Remodelling a nanobody interface with the regulatory protein Spx

The starting design was a nanobody that rested all three CDR loops against the regulatory protein Spx from Bacillota. All structures and binding effects described here were computed, and none was measured.

Target sequence: MNFLFVEYPKCSTCQKAKKWLDAHGVSYDSRSIVEQNPSAAELKEWVARSGLPLKRFFNTSGRKYQALGLKDRLPQMSEAEQLELLATDGMLVKRPLLVGSGLVLAGFREKEWEAALEG

Starting design: EVQLVESGGGLVQAGGSLRLSCAASGSPYLSINRRWYRQAPGKQRELVASIRFNGRIEYVDSVKGRFTISRDNAENTLYLQMNSLKPEDTAVYYCWDFIYYGGRQEYWGQGTQVTVSS

Here is the predicted structure of the unmutated complex.
């Protein structure tokens, strides 16, 4: 099975996740979250496939998230509005993302990734 | 809701063959890990064969060279080809599916009986 690994290459968390994937024999293609940022349609599908709340797909520790005051704004926005916002700038999107046909994970959490992949 | 339905069990003489199938429904996505388990009377349920997320296939030692696990992604179906069957292979065979959807979710089929007569 081949996954899509959506990353910001300069992010240390993404680098840790990539090393973890390699160590566990996970096959993947890399995609830049900035250069090839996810579309609203892709994000809608990935959120639905993940079973995670849409908020998990926001980079809440990011400078742009904080500068836009999104903590207080997101509750006032519809799902469609939030997805469109995420699609405007890959730096707003949580990274890394691991996208497979039967699995979508948002952000590297080693225990979560181990539970999701090891079975 | 994911549902797993096993078929292909039955009574067979030692040395014979059976092919088990496990059809999955209720999810548009293929699980990344698929497994066959079996449980003989009075024994604990044991792993028989698995296809892992990285494509690795593993078998319990007692079935290596005789059993073959495979999957058909187009049909969303898991198979277990069982050749050179022995009386000790007599058990209820269960397929197992795993998805991670906001958390770990495991699914079991109802099982199919395999009986191998000497």

Numbering is sequential along each chain and follows no antibody scheme. In CDR1, Y29 hydrogen-bonded to target E45 and lay against target R49, while I32 and N33 reached target L117. In CDR2, R52 formed a salt bridge with target E118, and F53 sat alongside. CDR3 spanned the surface from target A48 to the C-terminal G119.

The first design carried I32->L/Y101->R, which was predicted to strengthen binding. L32 kept target M1 and exchanged target L117 for L103. R101 gave up the tyrosine's packing but hydrogen-bonded to the target backbone at R49 as well as A48, plausibly because arginine suits the exposed carbonyls at a helix end. Both mutations were kept.

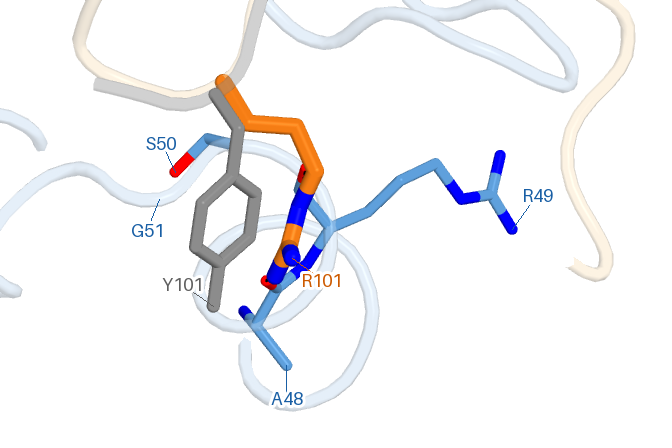
Y101->R beside target A48, R49, S50 and G51, with the old side chain gray, the new one orange and target residues blue. Dashes in these pictures mark polar contacts in a single prediction; a bond that most other predictions lack is treated as absent in the text.

All told, the S31->R/L32->S/Y100->H design was modelled to bind far more weakly, with no reliable pose. S31 had only grazed the target, but L32 and Y100 had covered a largely nonpolar patch around target L103, which polar replacements probably suited poorly.

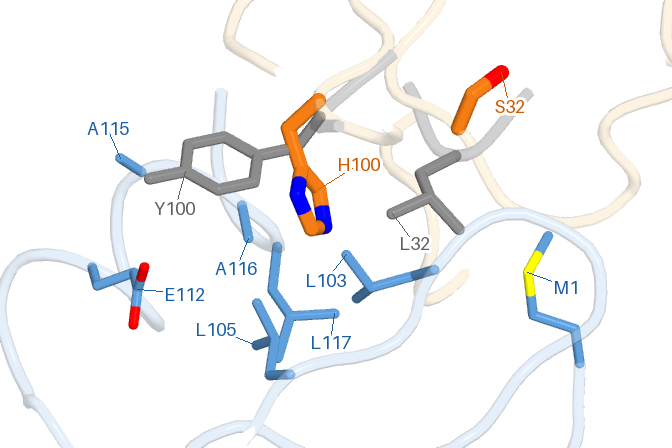
Y100->H and L32->S laid onto the earlier pose, near target M1, L103, L105 and A116.

P28->G/L32->G/Y100->R rendered the binder far less sticky in the prediction, and its placement became uncertain. P28 had made no lasting contact. Stripping away the leucine side chain and bringing a charge to target L103 and L105 were likelier causes.

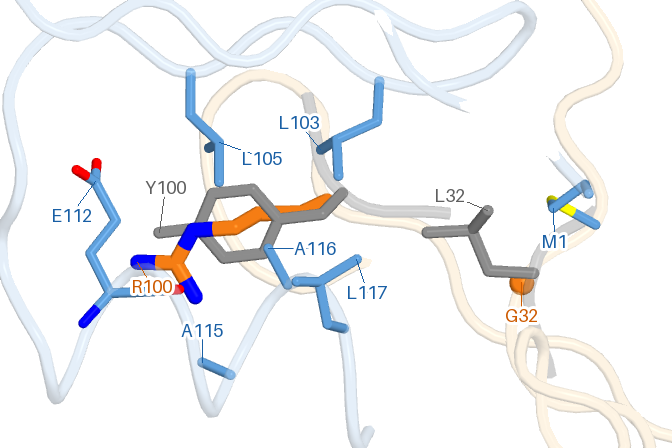
Y100->R and L32->G laid onto the earlier pose, near target M1, L103, L105 and A116.

Introduced into the best design so far, F53->I/F98->N/G102->N produced a predicted loss in binding. I53 traded target V26 for F3, and N98 lost the ring's packing against target A116 and G119. N102 kept the backbone bond to target S50 and added target G51 and L52, apparently without compensating.

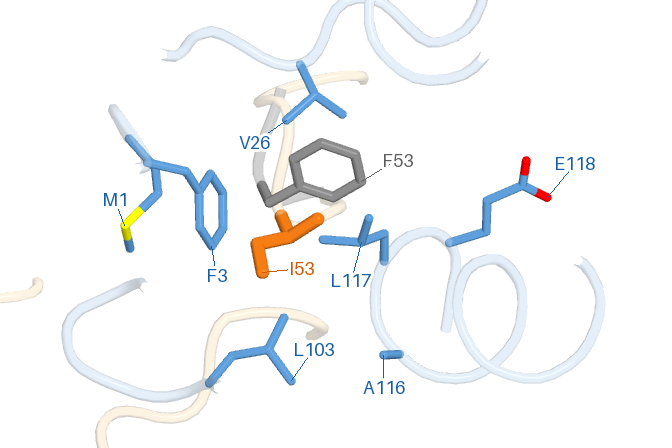
F53->I among target F3, V26, L117 and E118.

For N33->K/F53->Y, the computed verdict was an improved binder. The hydrogen bond from binder position 33 moved from the backbone of target L117 to that of G119. Y53 lay against target M1, F3 and L117, a nonpolar cluster suited to a ring, and bonded backbone to backbone with that methionine. Although binder R52 lost its salt bridge, both mutations were carried forward.

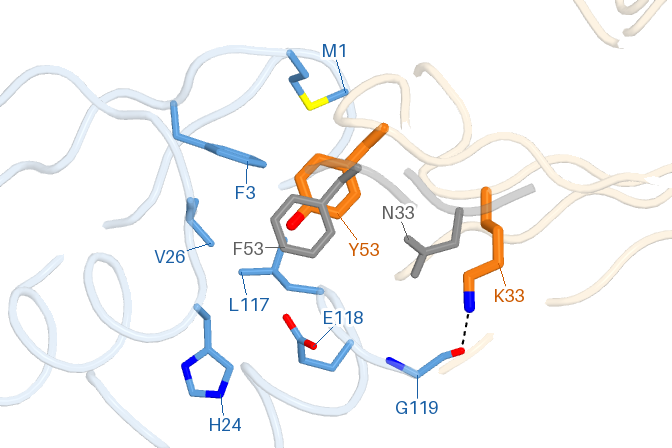
F53->Y and N33->K near target M1, F3, L117 and G119.

Y53->M/F98->V/R101->S seemed to hurt predicted binding severely, leaving no dependable pose. F98 had been marginal by then, so losing the Y53 ring or the arginine's reach to target A48 and R49 may have mattered more.

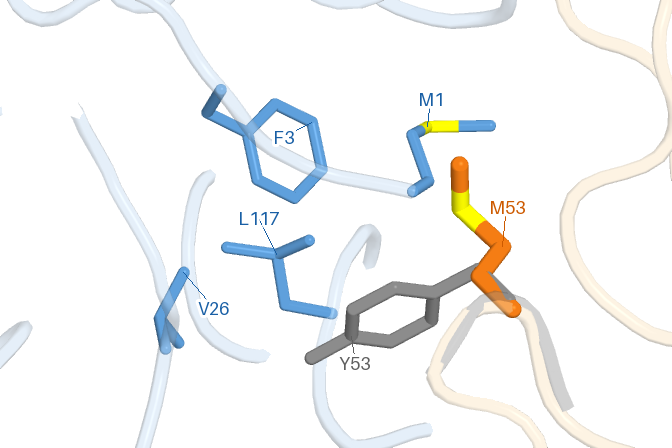
Y53->M laid onto the earlier pose, near target M1, F3, V26 and L117.

The expectation for Y29->F/G102->P was much weaker binding, and the complex could not be placed with confidence. Binder G102 had bonded backbone to backbone with target S50, an arrangement that proline, rigid and without an amide hydrogen, could disrupt. The hydroxyl lost from Y29 may also have counted.

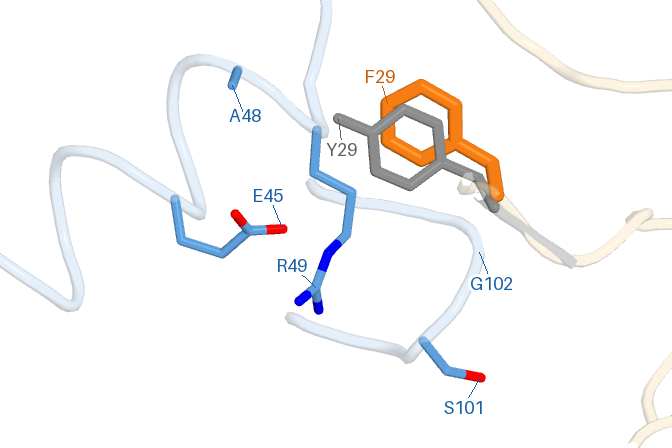
Y29->F laid onto the earlier pose, near target E45, A48 and R49.

Overall, the R52->K/R101->P design bound far more weakly in the model, without a settled pose. The arginines had bonded to the target backbone, R52 at L117 and R101 at A48 and R49. Lysine can still donate such bonds, making proline the stronger suspect.

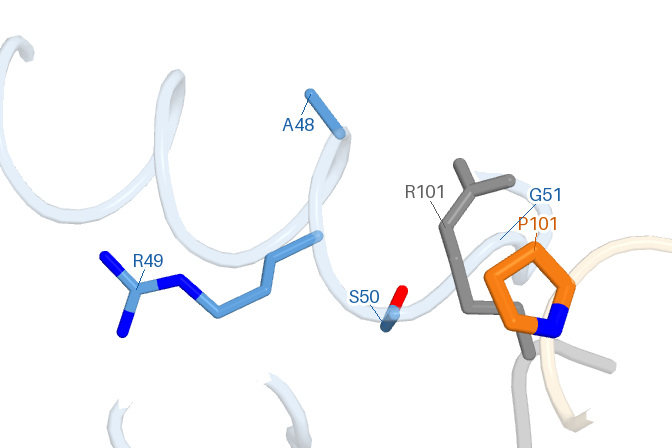
R101->P beside target A48, R49, S50 and G51.

Y53->N/Y100->L made the modelled binder much less sticky, and no trustworthy pose emerged. Y53 had covered target M1, F3 and L117, and Y100 target L103, L105, A115 and A116. Smaller side chains probably could not span these surfaces.

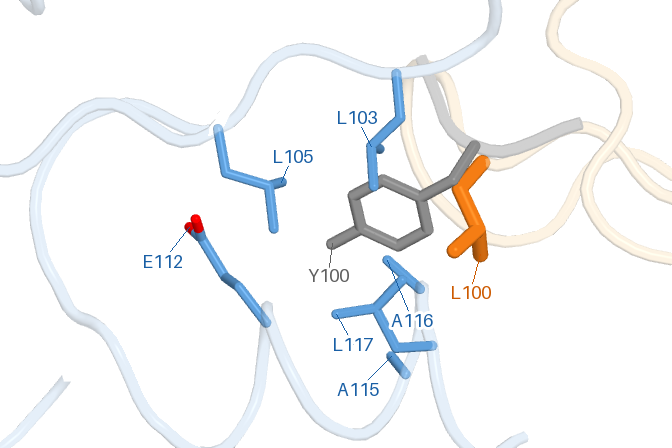
Y100->L laid onto the earlier pose, near target L103, L105, A115 and A116.

Added to the best design so far, Y29->E/K33->Q/R52->K brought a computed loss in binding. E29 left target R49, while Q33 and K52 lost the backbone bonds to target G119 and L117. Binder Y53 also lost its bond to target M1, suggesting a general loosening.

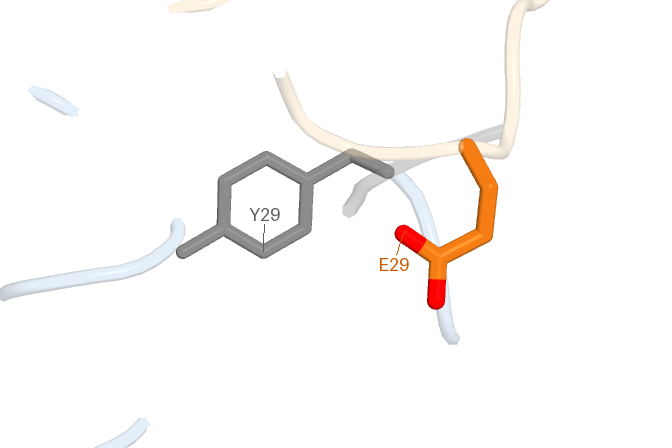
Y29->E with the old binder laid onto the new pose and no target residue close enough to draw.

The S31->P/K33->R/R52->K design was judged an improved binder in the prediction. P31 stayed clear of the target, and K52 preserved the bond to target L117. R33 now bonded to the backbone of target A115, A116 and E118, so its guanidinium capping the helix end was the likeliest, though unisolated, cause. All three mutations were retained.

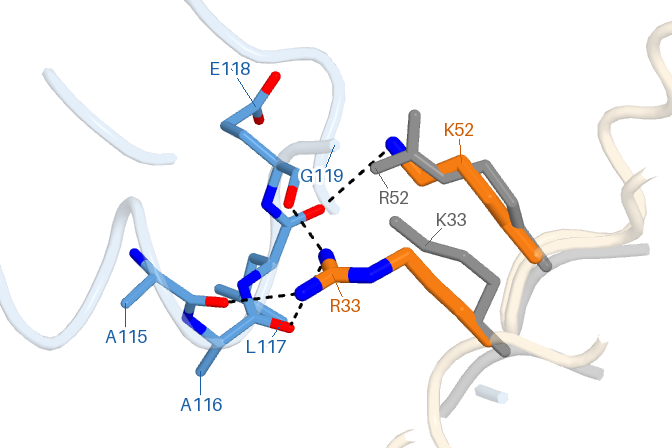
K33->R and R52->K beside target A115 through G119.

L30->P/R104->P/Q105->H appeared to help modelled binding and was also carried forward. Where the leucine had only brushed the surface, P30 nestled against target M1, S101 and G102. Binder positions 104 and 105 made no stable contact before or after, so contacts could not explain any contribution from them.

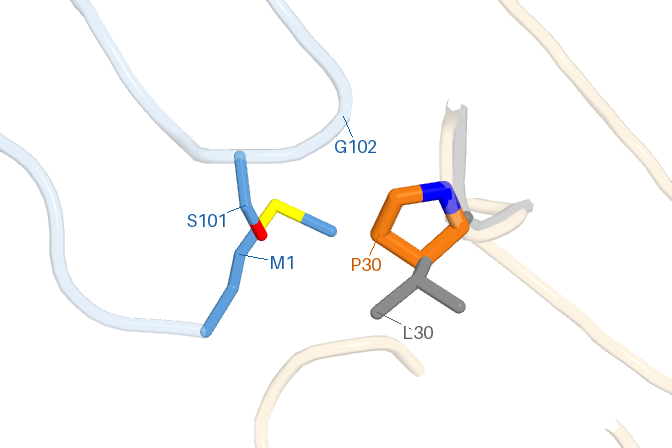
L30->P beside target M1, S101 and G102.

Y29->E/P30->Y/R101->T was expected to weaken binding greatly. E29 gained a salt bridge with target R49, and Y30 a hydrogen bond to target S101. However, T101 lost the bond to target A48, and binder positions 30, 32 and 53 all lost interactions with target M1, which apparently outweighed the gains.

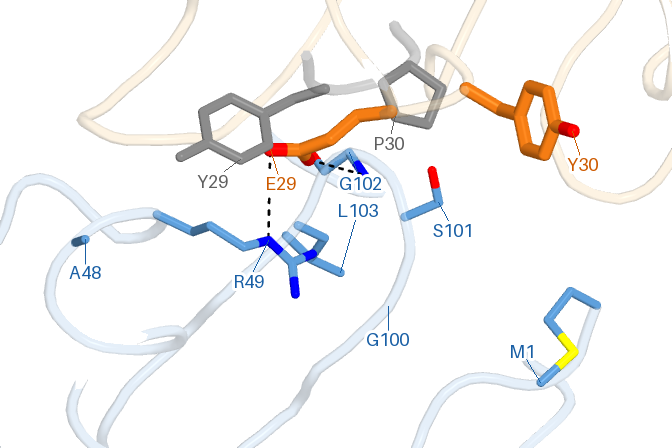
Y29->E and P30->Y near target M1, R49, S101 and G102.

On balance, the L32->Y/R56->E design was computed to bind far more weakly. Binder position 56 stayed off the target. Y32 reached target F3 and L117 but left M1, and binder R33 lost its bonds to target A115 and A116. The bulkier ring may have displaced its neighbour.

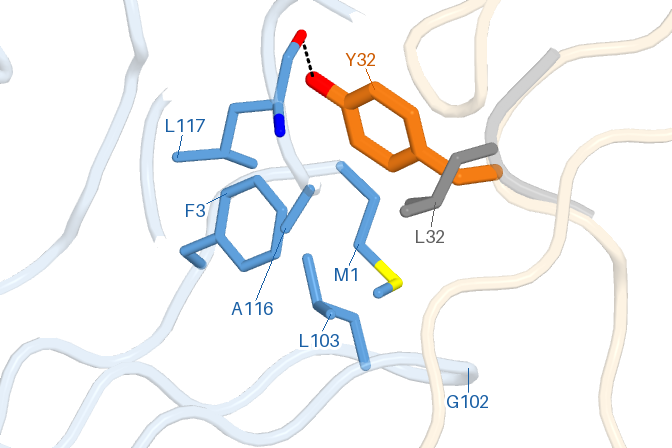
L32->Y among target M1, F3, L103, A116 and L117.

P30->V/Y53->K/G102->D left the binder far less sticky in the model and changed its pose. The old residues had held target M1, F3 and S50, among others, whereas no replacement kept a steady contact. The loss could not be assigned to one mutation.

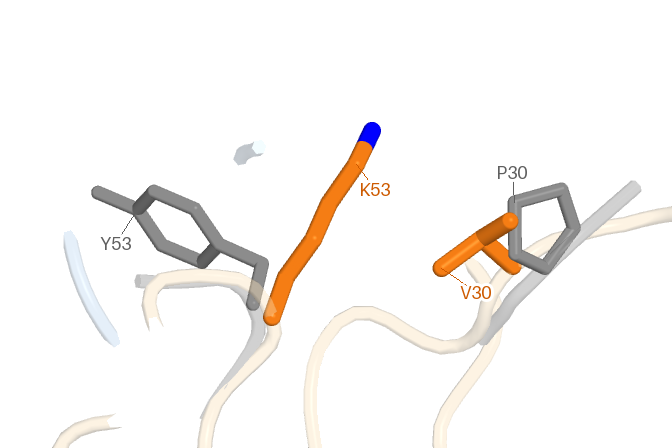
Y53->K and P30->V with the old binder laid onto the new pose and no target residue close enough to draw.

In the best design so far, K52->D/Y53->K produced a predicted drop in binding and another altered pose. D52 lost the bond to target L117, as might be expected of a carboxylate facing carbonyls. K53 left the nonpolar cluster for target E118 and G119.

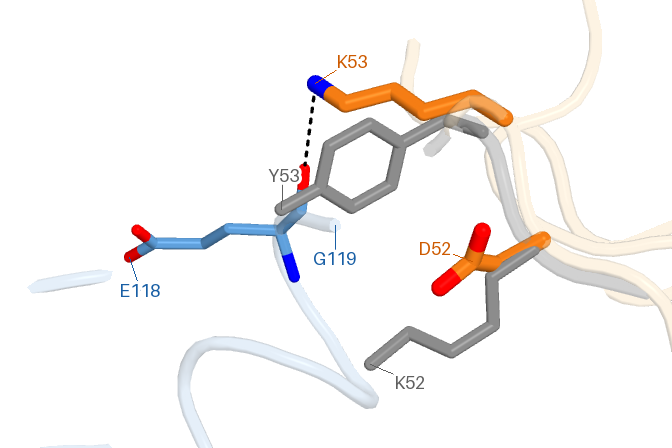
Y53->K and K52->D near target E118 and G119, with the old binder laid onto the new pose.

The modelled verdict on Y29->F/Y100->N was a severely impaired binder. In a different pose, F29 no longer met target R49, and N100 bonded to the backbone of target L117, probably a poor substitute for the tyrosine's broad packing.

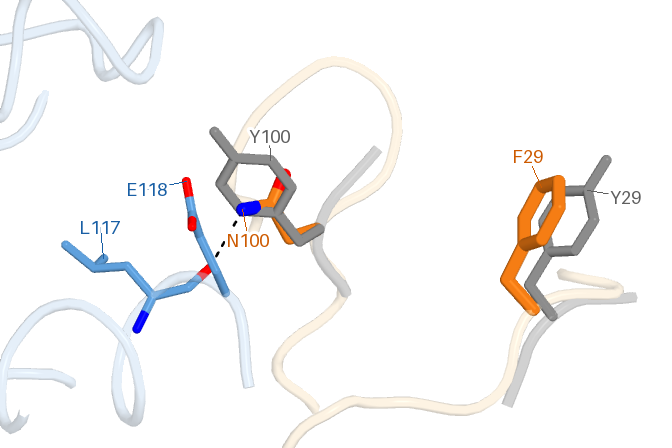
Y100->N and Y29->F near target L117 and E118, with the old binder laid onto the new pose.

Y29->K/P30->R seemed to harm predicted binding greatly, and no convincing pose was found. Lysine may have been repelled by target R49, and arginine may have fitted poorly where the compact proline had met target M1.

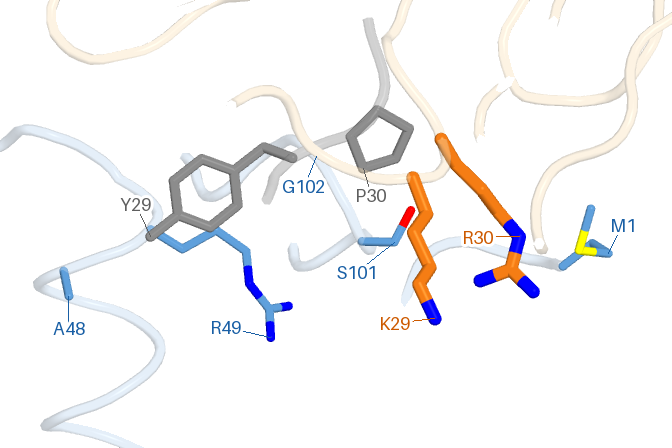
P30->R and Y29->K near target M1, R49, S101 and G102.

The prediction for P31->V/Y53->N/F98->L was weaker binding. The pose changed, leaving V31 off the target, N53 grazing target E118 and G119, and L98 without the ring's packing against target A115. Losing the aromatic side chains was a plausible cause.

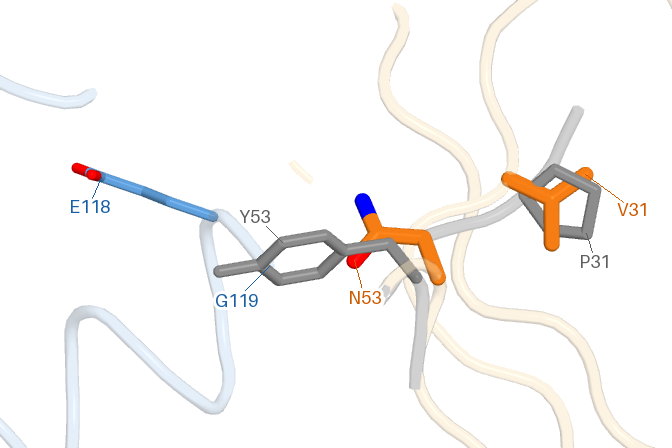
Y53->N and P31->V near target E118 and G119, with the old binder laid onto the new pose.

The best design overall carried L30->P/S31->P/I32->L/N33->R/R52->K/F53->Y/Y101->R/R104->P/Q105->H. It was predicted to bind far better than the starting design, with a confidently modelled interface.

Final design: EVQLVESGGGLVQAGGSLRLSCAASGSPYPPLRRRWYRQAPGKQRELVASIKYNGRIEYVDSVKGRFTISRDNAENTLYLQMNSLKPEDTAVYYCWDFIYRGGPHEYWGQGTQVTVSS

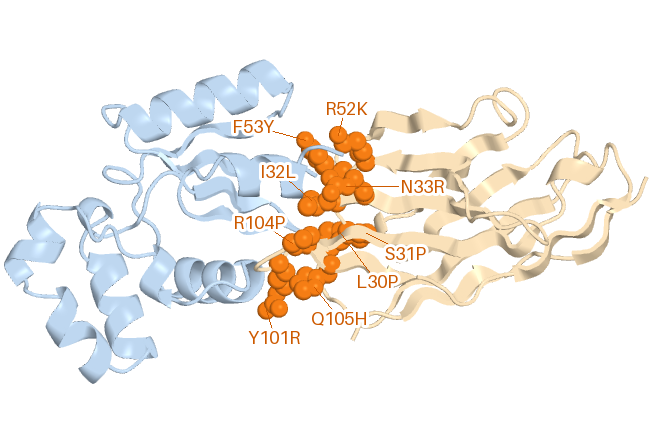
The final complex, with the target pale blue, the binder pale orange and side chains that differ from the start as orange spheres.

The predictions favored a binder that covered the target's nonpolar surface. Binder Y100 lay across target L103, L105, A115 and A116, Y53 against target M1, F3 and L117, and the smaller P30 and L32 beside target M1. They also favored long, positively charged hydrogen-bond donors at the target's helix ends, with binder R33 and K52 at target A115 to E118 and binder R101 at target A48. Binder Y29 against target R49 and binder G102 against the backbone of target S50 completed the core, with binder F98 at its edge.

Since mutations always came in groups, the warnings are inferences. The predictions disfavored replacing binder Y29, Y100 or G102, removing the ring at binder position 53, putting a tiny or bulky residue at 32, and shortening the arginine at 101. A new salt bridge or hydrogen bond did not appear worth having when it came with the loss of this packing and these backbone bonds.